Mutating a minibinder against a Stappiaceae polyketide cyclase/dehydrase/lipid transport protein

Target sequence: MVHLTKLALLSLIGAWTLVGIDVTKAQVSPEAEAGWQSDVEGLRHFNGLRCPDVIGAFYRIKVMEGDGSSLAGCIYTGRDGITAVLRMHLQGSGRREAVSFSRSYKAAGFESILLSGPAETGISFKTGTRDNATQCETFWHFAGAKADFTLWMAYTLPTQEIDIGPAIASFTEALARQN

Starting binder: DKRREQYKRMLRRFAFYLLILAHIFNVPDDILESAASQFIELFKKENGDDDDVDDLDDALFDDDDDDDDDDDDDEDYEAAQDFLDQFEKNIINN

A model of the two together, with the target as the first chain:
Amino acid sequence: MVHLTKLALLSLIGAWTLVGIDVTKAQVSPEAEAGWQSDVEGLRHFNGLRCPDVIGAFYRIKVMEGDGSSLAGCIYTGRDGITAVLRMHLQGSGRREAVSFSRSYKAAGFESILLSGPAETGISFKTGTRDNATQCETFWHFAGAKADFTLWMAYTLPTQEIDIGPAIASFTEALARQN
Amino acid sequence: DKRREQYKRMLRRFAFYLLILAHIFNVPDDILESAASQFIELFKKENGDDDDVDDLDDALFDDDDDDDDDDDDDEDYEAAQDFLDQFEKNIINN
Repeated sequence: MVHLTKLALLSLIGAWTLVGIDVTKAQVSPEAEAGWQSDVEGLRHFNGLRCPDVIGAFYRIKVMEGDGSSLAGCIYTGRDGITAVLRMHLQGSGRREAVSFSRSYKAAGFESILLSGPAETGISFKTGTRDNATQCETFWHFAGAKADFTLWMAYTLPTQEIDIGPAIASFTEALARQN
Repeated sequence: DKRREQYKRMLRRFAFYLLILAHIFNVPDDILESAASQFIELFKKENGDDDDVDDLDDALFDDDDDDDDDDDDDEDYEAAQDFLDQFEKNIINN
């Protein structure tokens, strides 16, 4: 019944790793396990990810521990509810993470879309249509000298299209400071 | 039948999307298990079919040859979309 279907969905966690996304937690430690400490106008993870309180028009609302595929991460929200997730990865692994995300969205049956302008450098999928607006999710990866980074954003077209360029610029600038 | 195949595609889409979101937001397994149980109950309520349990593995692991019906009716999916929106908000707030 519910448990049988729940077991089937939990089996997808294993299939998720087959597409190259590792959901196994590699870092669960005692009470000081958060690994986040104060930084200049922000927080910094002991693995090196720096998450400012504010990036452009986005505010940090949550920090995340690493897992089998990421070393740390931060969740940001924009003015109109745009969600952005910034994650740090081992150097050289960001492209593999991008491939894994693309495969997962395709396996779910989402349609990839080509966006022009600022989102052109990312991998974009249409994830829904609501009230004649398109729900869009875009994934970028950034190679760095010490680590790789990924940025995931969820937003609504056409209303939030004007916000994406400034968002990418702001996150790219924040990541350049961490290189 | 065609309704059963459409239902399998819908289940697959939302199940994978739940896992994608759980990965992006690093959701603990116990929260994911709870969300999966609620998601399954939503689909049973919306479709009222006990056969869903028997076909779930086929829907999730089989890569059917013609699963691309691009004319999805979002009105048919509104409750599932609302569930996923609320799940995302709960992840962000917790």

All structures and binding effects described here came from computation rather than measurement.

1. Ile24Val with Glu88Gln likely disfavored complex formation strongly, compared with the starting binder, the first reference. Ile24, in the binder's first helix, had nestled against target Val85, Phe101 and Trp152, while Glu88 only grazed the target. Valine may have underfilled that greasy patch, but the variant could not be placed reliably, so the cause was uncertain.

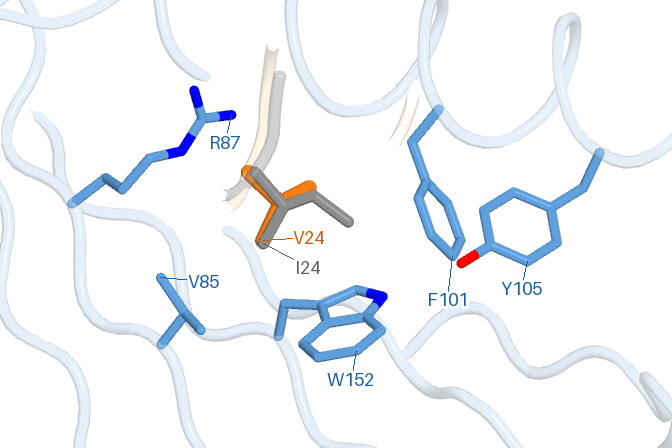
Ile24Val near target Val85, Phe101 and Trp152, with the old side chain gray, the new one orange and target residues blue. Dashes in these pictures mark polar contacts in a single prediction; the discussion ignores those that don't recur across predictions.

2. Predicted binding after Phe25Arg, Ile40Phe, Leu56Lys and Ile92Arg was much weaker, with no dependable pose. Binder Phe25 had rested on target Ile75, Thr83, Val85 and Trp152, Ile40 and Leu56 near target Thr5, and Ile92 on target Ile61. Bringing three charges into largely nonpolar contacts was probably costly.

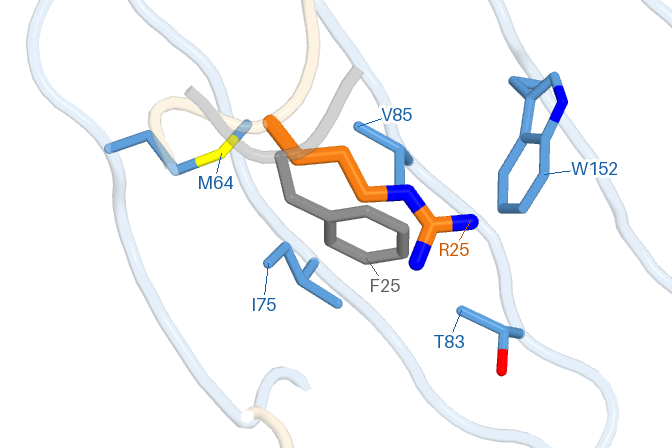
Phe25Arg, overlaid on the earlier pose, near target Ile75, Val85 and Trp152.

3. Phe16Leu, Leu19Ile, Ile20Tyr and Leu32Met yielded a binder predicted to grip far less firmly than the reference. The pose moved, and binder positions 16, 19, 20 and 32 all lost contact with the target stretch from Leu12 to Trp16. Tyr20 reached target Phe101, but its bulk may have helped displace the helix.

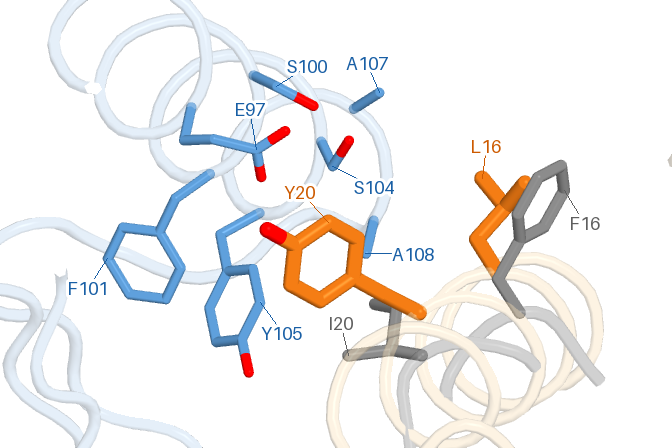
Ile20Tyr and Phe16Leu beside target Phe101, Tyr105 and Ala108.

4. Ile40Met with Gln81Leu likely hindered complex formation severely. Ile40, in the binder's second helix, had touched target Thr5 and Leu9, and Gln81, in its fourth, had skimmed target Gly128 to Arg130. No trustworthy pose emerged, and these modest contacts did not explain so large a drop.

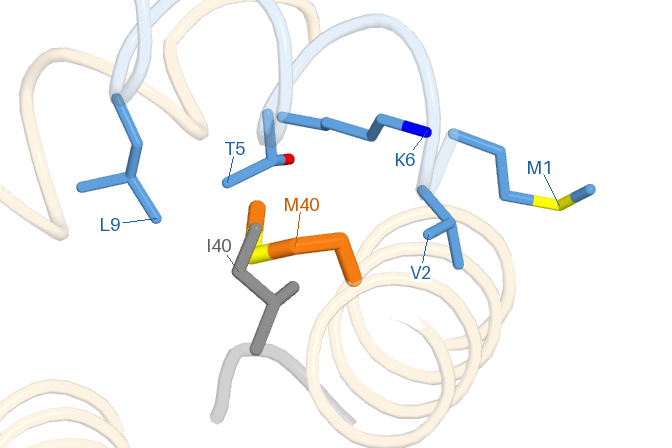
Ile40Met, overlaid on the earlier pose, near target Thr5 and Leu9.

5. Modelled binding after Glu33Lys and Ala36Leu was much weaker. These second-helix binder residues had lain against target Leu10 and Leu9, respectively. Either the charge reversal or leucine's extra bulk could have mattered, but without a credible complex I couldn't tell which.

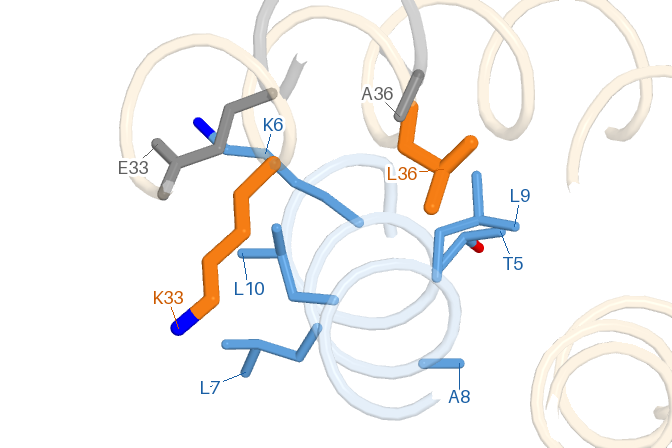
Glu33Lys and Ala36Leu, overlaid on the earlier pose, by target Leu9 and Leu10.

6. Arg12Asn with Glu33Asp gave a binder expected to hold far more loosely than the reference, and its placement was uncertain. Binder Arg12 had hydrogen-bonded to the backbone of target Ala107, which the shorter asparagine might not reach. Glu33Asp also shortened the side chain facing target Leu10.

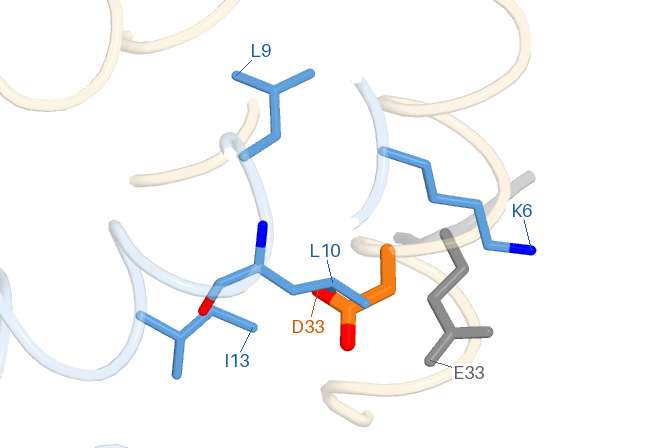
Glu33Asp, overlaid on the earlier pose, near target Leu9, Leu10 and Ile13.

7. Phe16Leu, Ile20Val, Leu56Asn and Asp85Asn likely disfavored complex formation. In a shifted pose, binder Leu16 and Val20 kept only part of their predecessors' packing, and Asn56 left target Thr5 and Ala8. Neutralizing binder Asp85 removed its salt bridge to target Arg130. Several small losses may have added up.

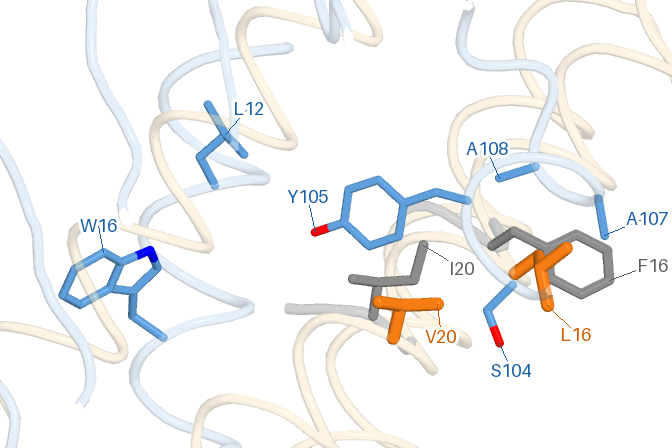
Phe16Leu and Ile20Val facing target Ser104, Tyr105 and Ala108.

8. Computed binding after Ala15Ile, Ala36Ser, Asp74Lys and Asp85Ile was about the same, so the reference stayed. Binder position 15 remained marginal and 74 remained out of contact. Ser36 let go of target Leu9, and Ile85 gave up the salt bridge to target Arg130, suggesting neither contact was essential.

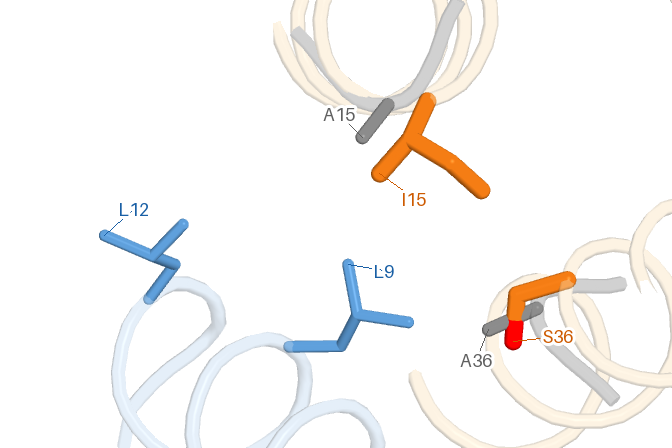
Ala15Ile and Ala36Ser near target Leu9 and Leu12.

9. Arg13Glu with Leu21Phe produced a binder predicted to grip much less firmly than the reference, with no reliable pose. Binder Arg13 had lain on target Phe110 and hydrogen-bonded to the Gly109 backbone, and glutamate cannot donate such a bond. Phenylalanine at binder position 21 might also have crowded target Trp152, which leucine had touched.

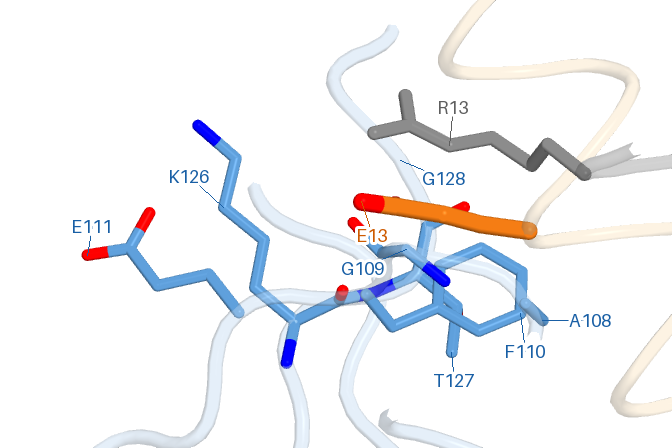
Arg13Glu, overlaid on the earlier pose, beside target Gly109, Phe110 and Glu111.

10. Arg13Ile, Leu19Ile, Asp74Leu and Asp82Tyr likely worked heavily against complex formation. No convincing pose remained. The mutations removed binder Asp82, a salt-bridge partner of target Arg130, and altered Leu19, which had touched target Leu12. Both variants replacing binder Arg13 fared badly, hinting that its long, cationic side chain mattered, though neither isolated it.

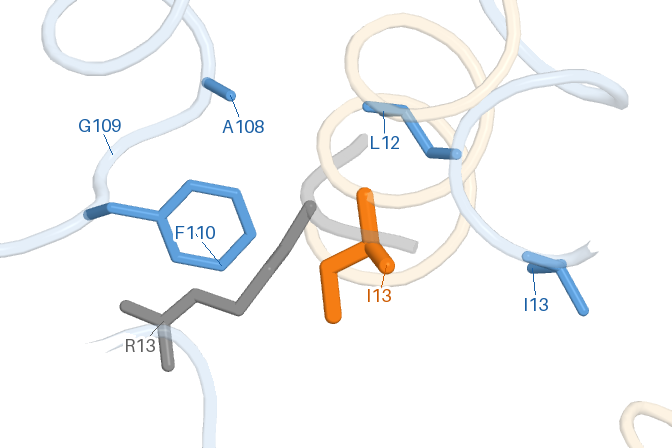
Arg13Ile with target Ala108, Gly109 and Phe110.

11. Predicted binding after Leu19Phe, Leu21Met, Glu33Asp and Asp82Ala was essentially unchanged, and the reference was kept. The binder shifted, and its Phe19 met target Phe101 and Ser104 instead of Leu12. That may have offset the contacts lost at the other three positions. Tolerance of Glu33Asp here pointed toward Arg12Asn as the problem in variant 6.

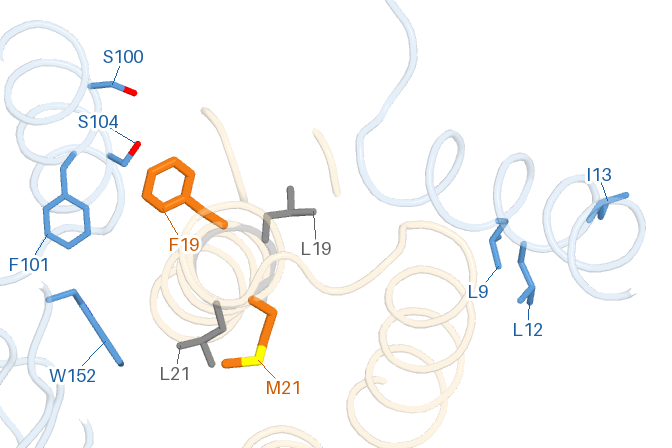
Leu19Phe and Leu21Met with target Phe101, Ser104 and Trp152.

12. Tyr17Arg with Ala36Gln yielded a binder predicted to grip more firmly, and it became the reference. Binder Tyr17 had hydrogen-bonded to target Glu137. Arginine formed a salt bridge there, kept the packing on target Phe110 and Thr127, and added Tyr105. As the pose adjusted, binder Ile20 reached target Phe101, Ile24 reached Phe139, and Glu88 hydrogen-bonded to Thr83, although binder Arg13 lost its backbone bond. Gln36 made no lasting contact, so Arg17, pairing a positive tip with a greasy stem, was the likelier contributor.

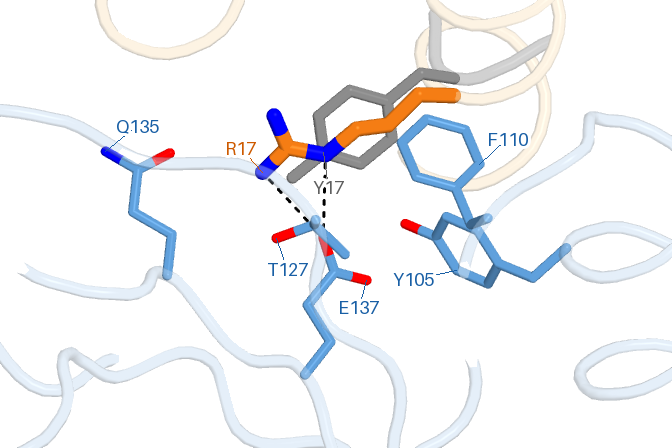
Tyr17Arg among target Tyr105, Phe110, Thr127 and Glu137.

13. Phe25Leu with Ile91Met likely left complex formation about unaffected, and neither was retained. Binder Leu25 only brushed the patch that phenylalanine had covered, but the pose moved and binder Ile92 picked up target Ile75 and Thr83, perhaps compensating. Met91 kept the hydrogen bond to target Lys62, which used the binder's backbone.

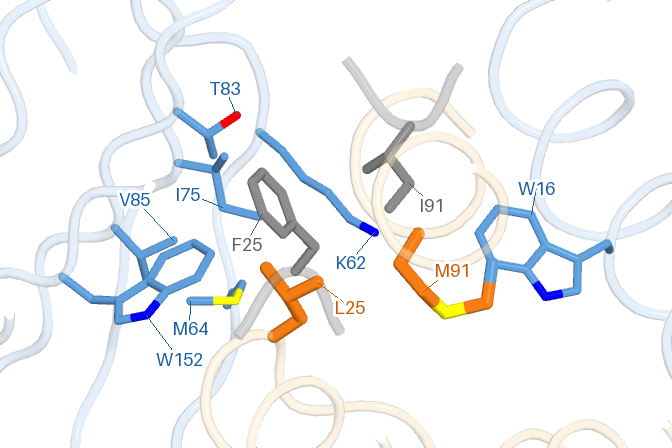
Phe25Leu and Ile91Met with target Lys62, Ile75, Val85 and Trp152.

14. Modelled binding after Ile20Val and Phe25Ile was roughly the same, leaving the reference in place. Binder Val20 still met target Phe101 and Tyr105, while Ile25 retained only Ile75. A shift brought binder Arg17 to the backbone of target Thr127 and Ile92 onto target Ile75, possibly making up for the smaller side chains.

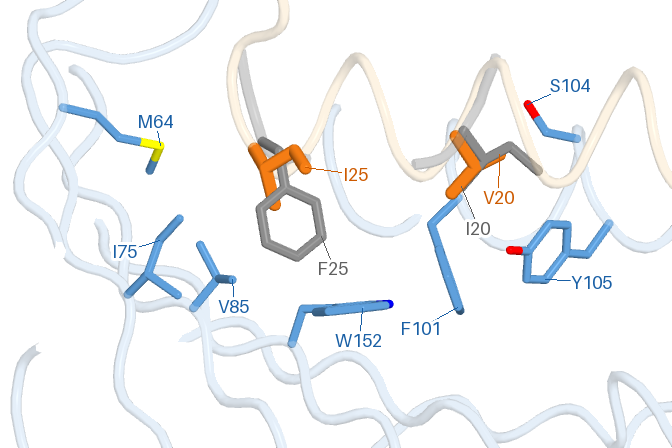
Phe25Ile and Ile20Val near target Ile75, Phe101 and Tyr105.

15. Phe16Leu, Ile20Leu, Phe25Met and Asn94Trp gave a binder expected to hold less firmly than the reference. Binder Leu16 still touched target Ala108, and Trp94 remained peripheral. However, Leu20 lost target Ser104, Met25 lost Thr83, and the unchanged Ile24 lost Phe139. A poorer fit across this hydrophobic cluster was one possible cause.

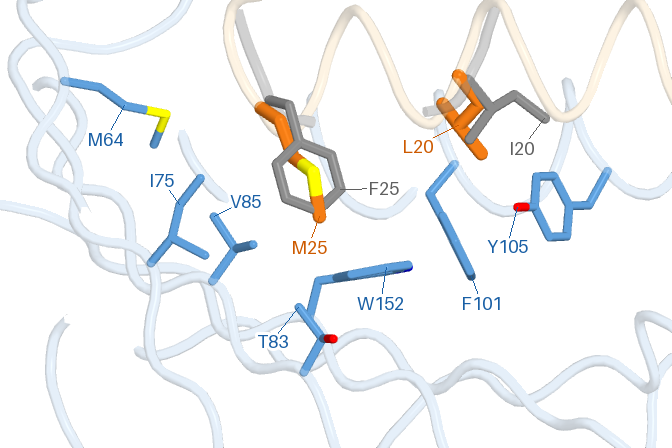
Phe25Met and Ile20Leu against target Ile75, Val85, Phe101 and Tyr105.

16. Phe16Leu, Ser34Glu, Lys45Glu and Gln81Met likely favored complex formation, and this variant became the reference. Binder Met81 settled on target Gly128, where glutamine had made only glancing contact, and in the shifted pose binder Tyr77 hydrogen-bonded to the target Thr129 backbone. Methionine's flexible, nonpolar chain may have suited that surface. Leu16 kept target Ala108, and neither new glutamate made steady contact. No single mutation could be credited, but Phe16Leu, present in three weaker variants, was evidently tolerable here.

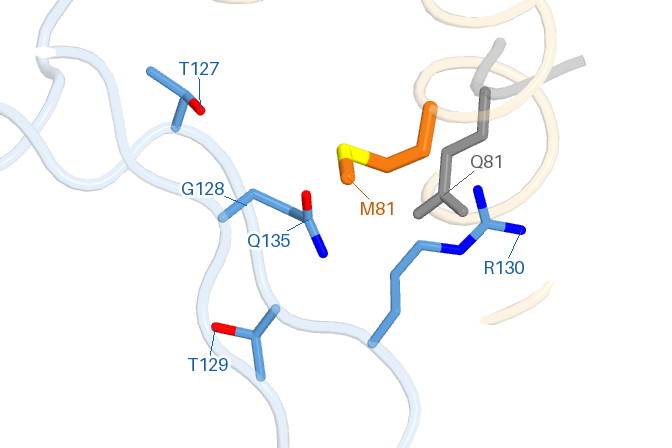
Gln81Met near target Gly128, Thr129 and Arg130, with the old binder overlaid on the new pose.

The best design overall was variant 16, carrying Phe16Leu, Tyr17Arg, Ser34Glu, Ala36Gln, Lys45Glu and Gln81Met. It had a confidently modelled interface and was predicted to bind far better than the starting binder.

Final binder: DKRREQYKRMLRRFALRLLILAHIFNVPDDILEEAQSQFIELFKEENGDDDDVDDLDDALFDDDDDDDDDDDDDEDYEAAMDFLDQFEKNIINN

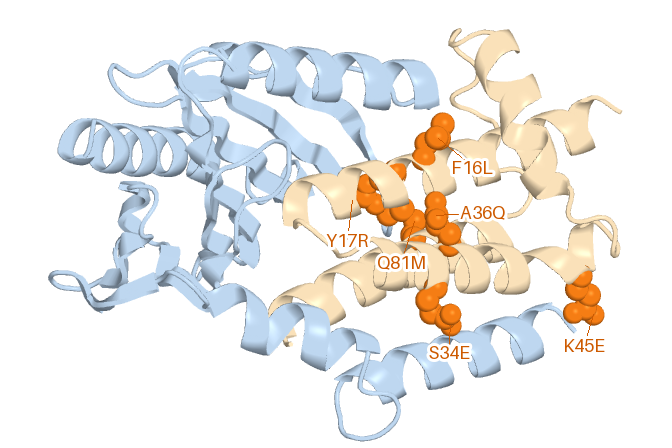
The final complex, with the target pale blue, the binder pale orange and side chains differing from the start as orange spheres.

For this target, the predictions favored an interface carried by the binder's first and fourth helices. Its center was hydrophobic: binder Ile20, Leu21, Ile24 and Phe25 covered target Ile75, Val85, Phe101, Tyr105, Phe139 and Trp152. Smaller aliphatic residues at 20 and 25 were sometimes tolerated but brought no predicted gain. Beside this core, the models preferred arginine at binder position 17, facing target Glu137, and retention of Arg12 and Arg13 near target Ala107 and Phe110.

On the fourth helix, the favored design placed Met81 on target Gly128, polar Tyr77 and Glu88 at target Thr129 and Thr83, and acidic Glu78, Asp82 and Asp85 around target Arg130. Asp82 and Asp85 each appeared dispensable. The early contacts with target Thr5 to Ile13 were absent from the final interface.

The predictions argued against replacing binder Arg12 or Arg13, shrinking Ile24, putting tyrosine at 20, or adding charge to nonpolar contacts such as position 25. Changes at Ile40 also accompanied large predicted losses. Each warning came from mutations made in combination, so all remain tentative.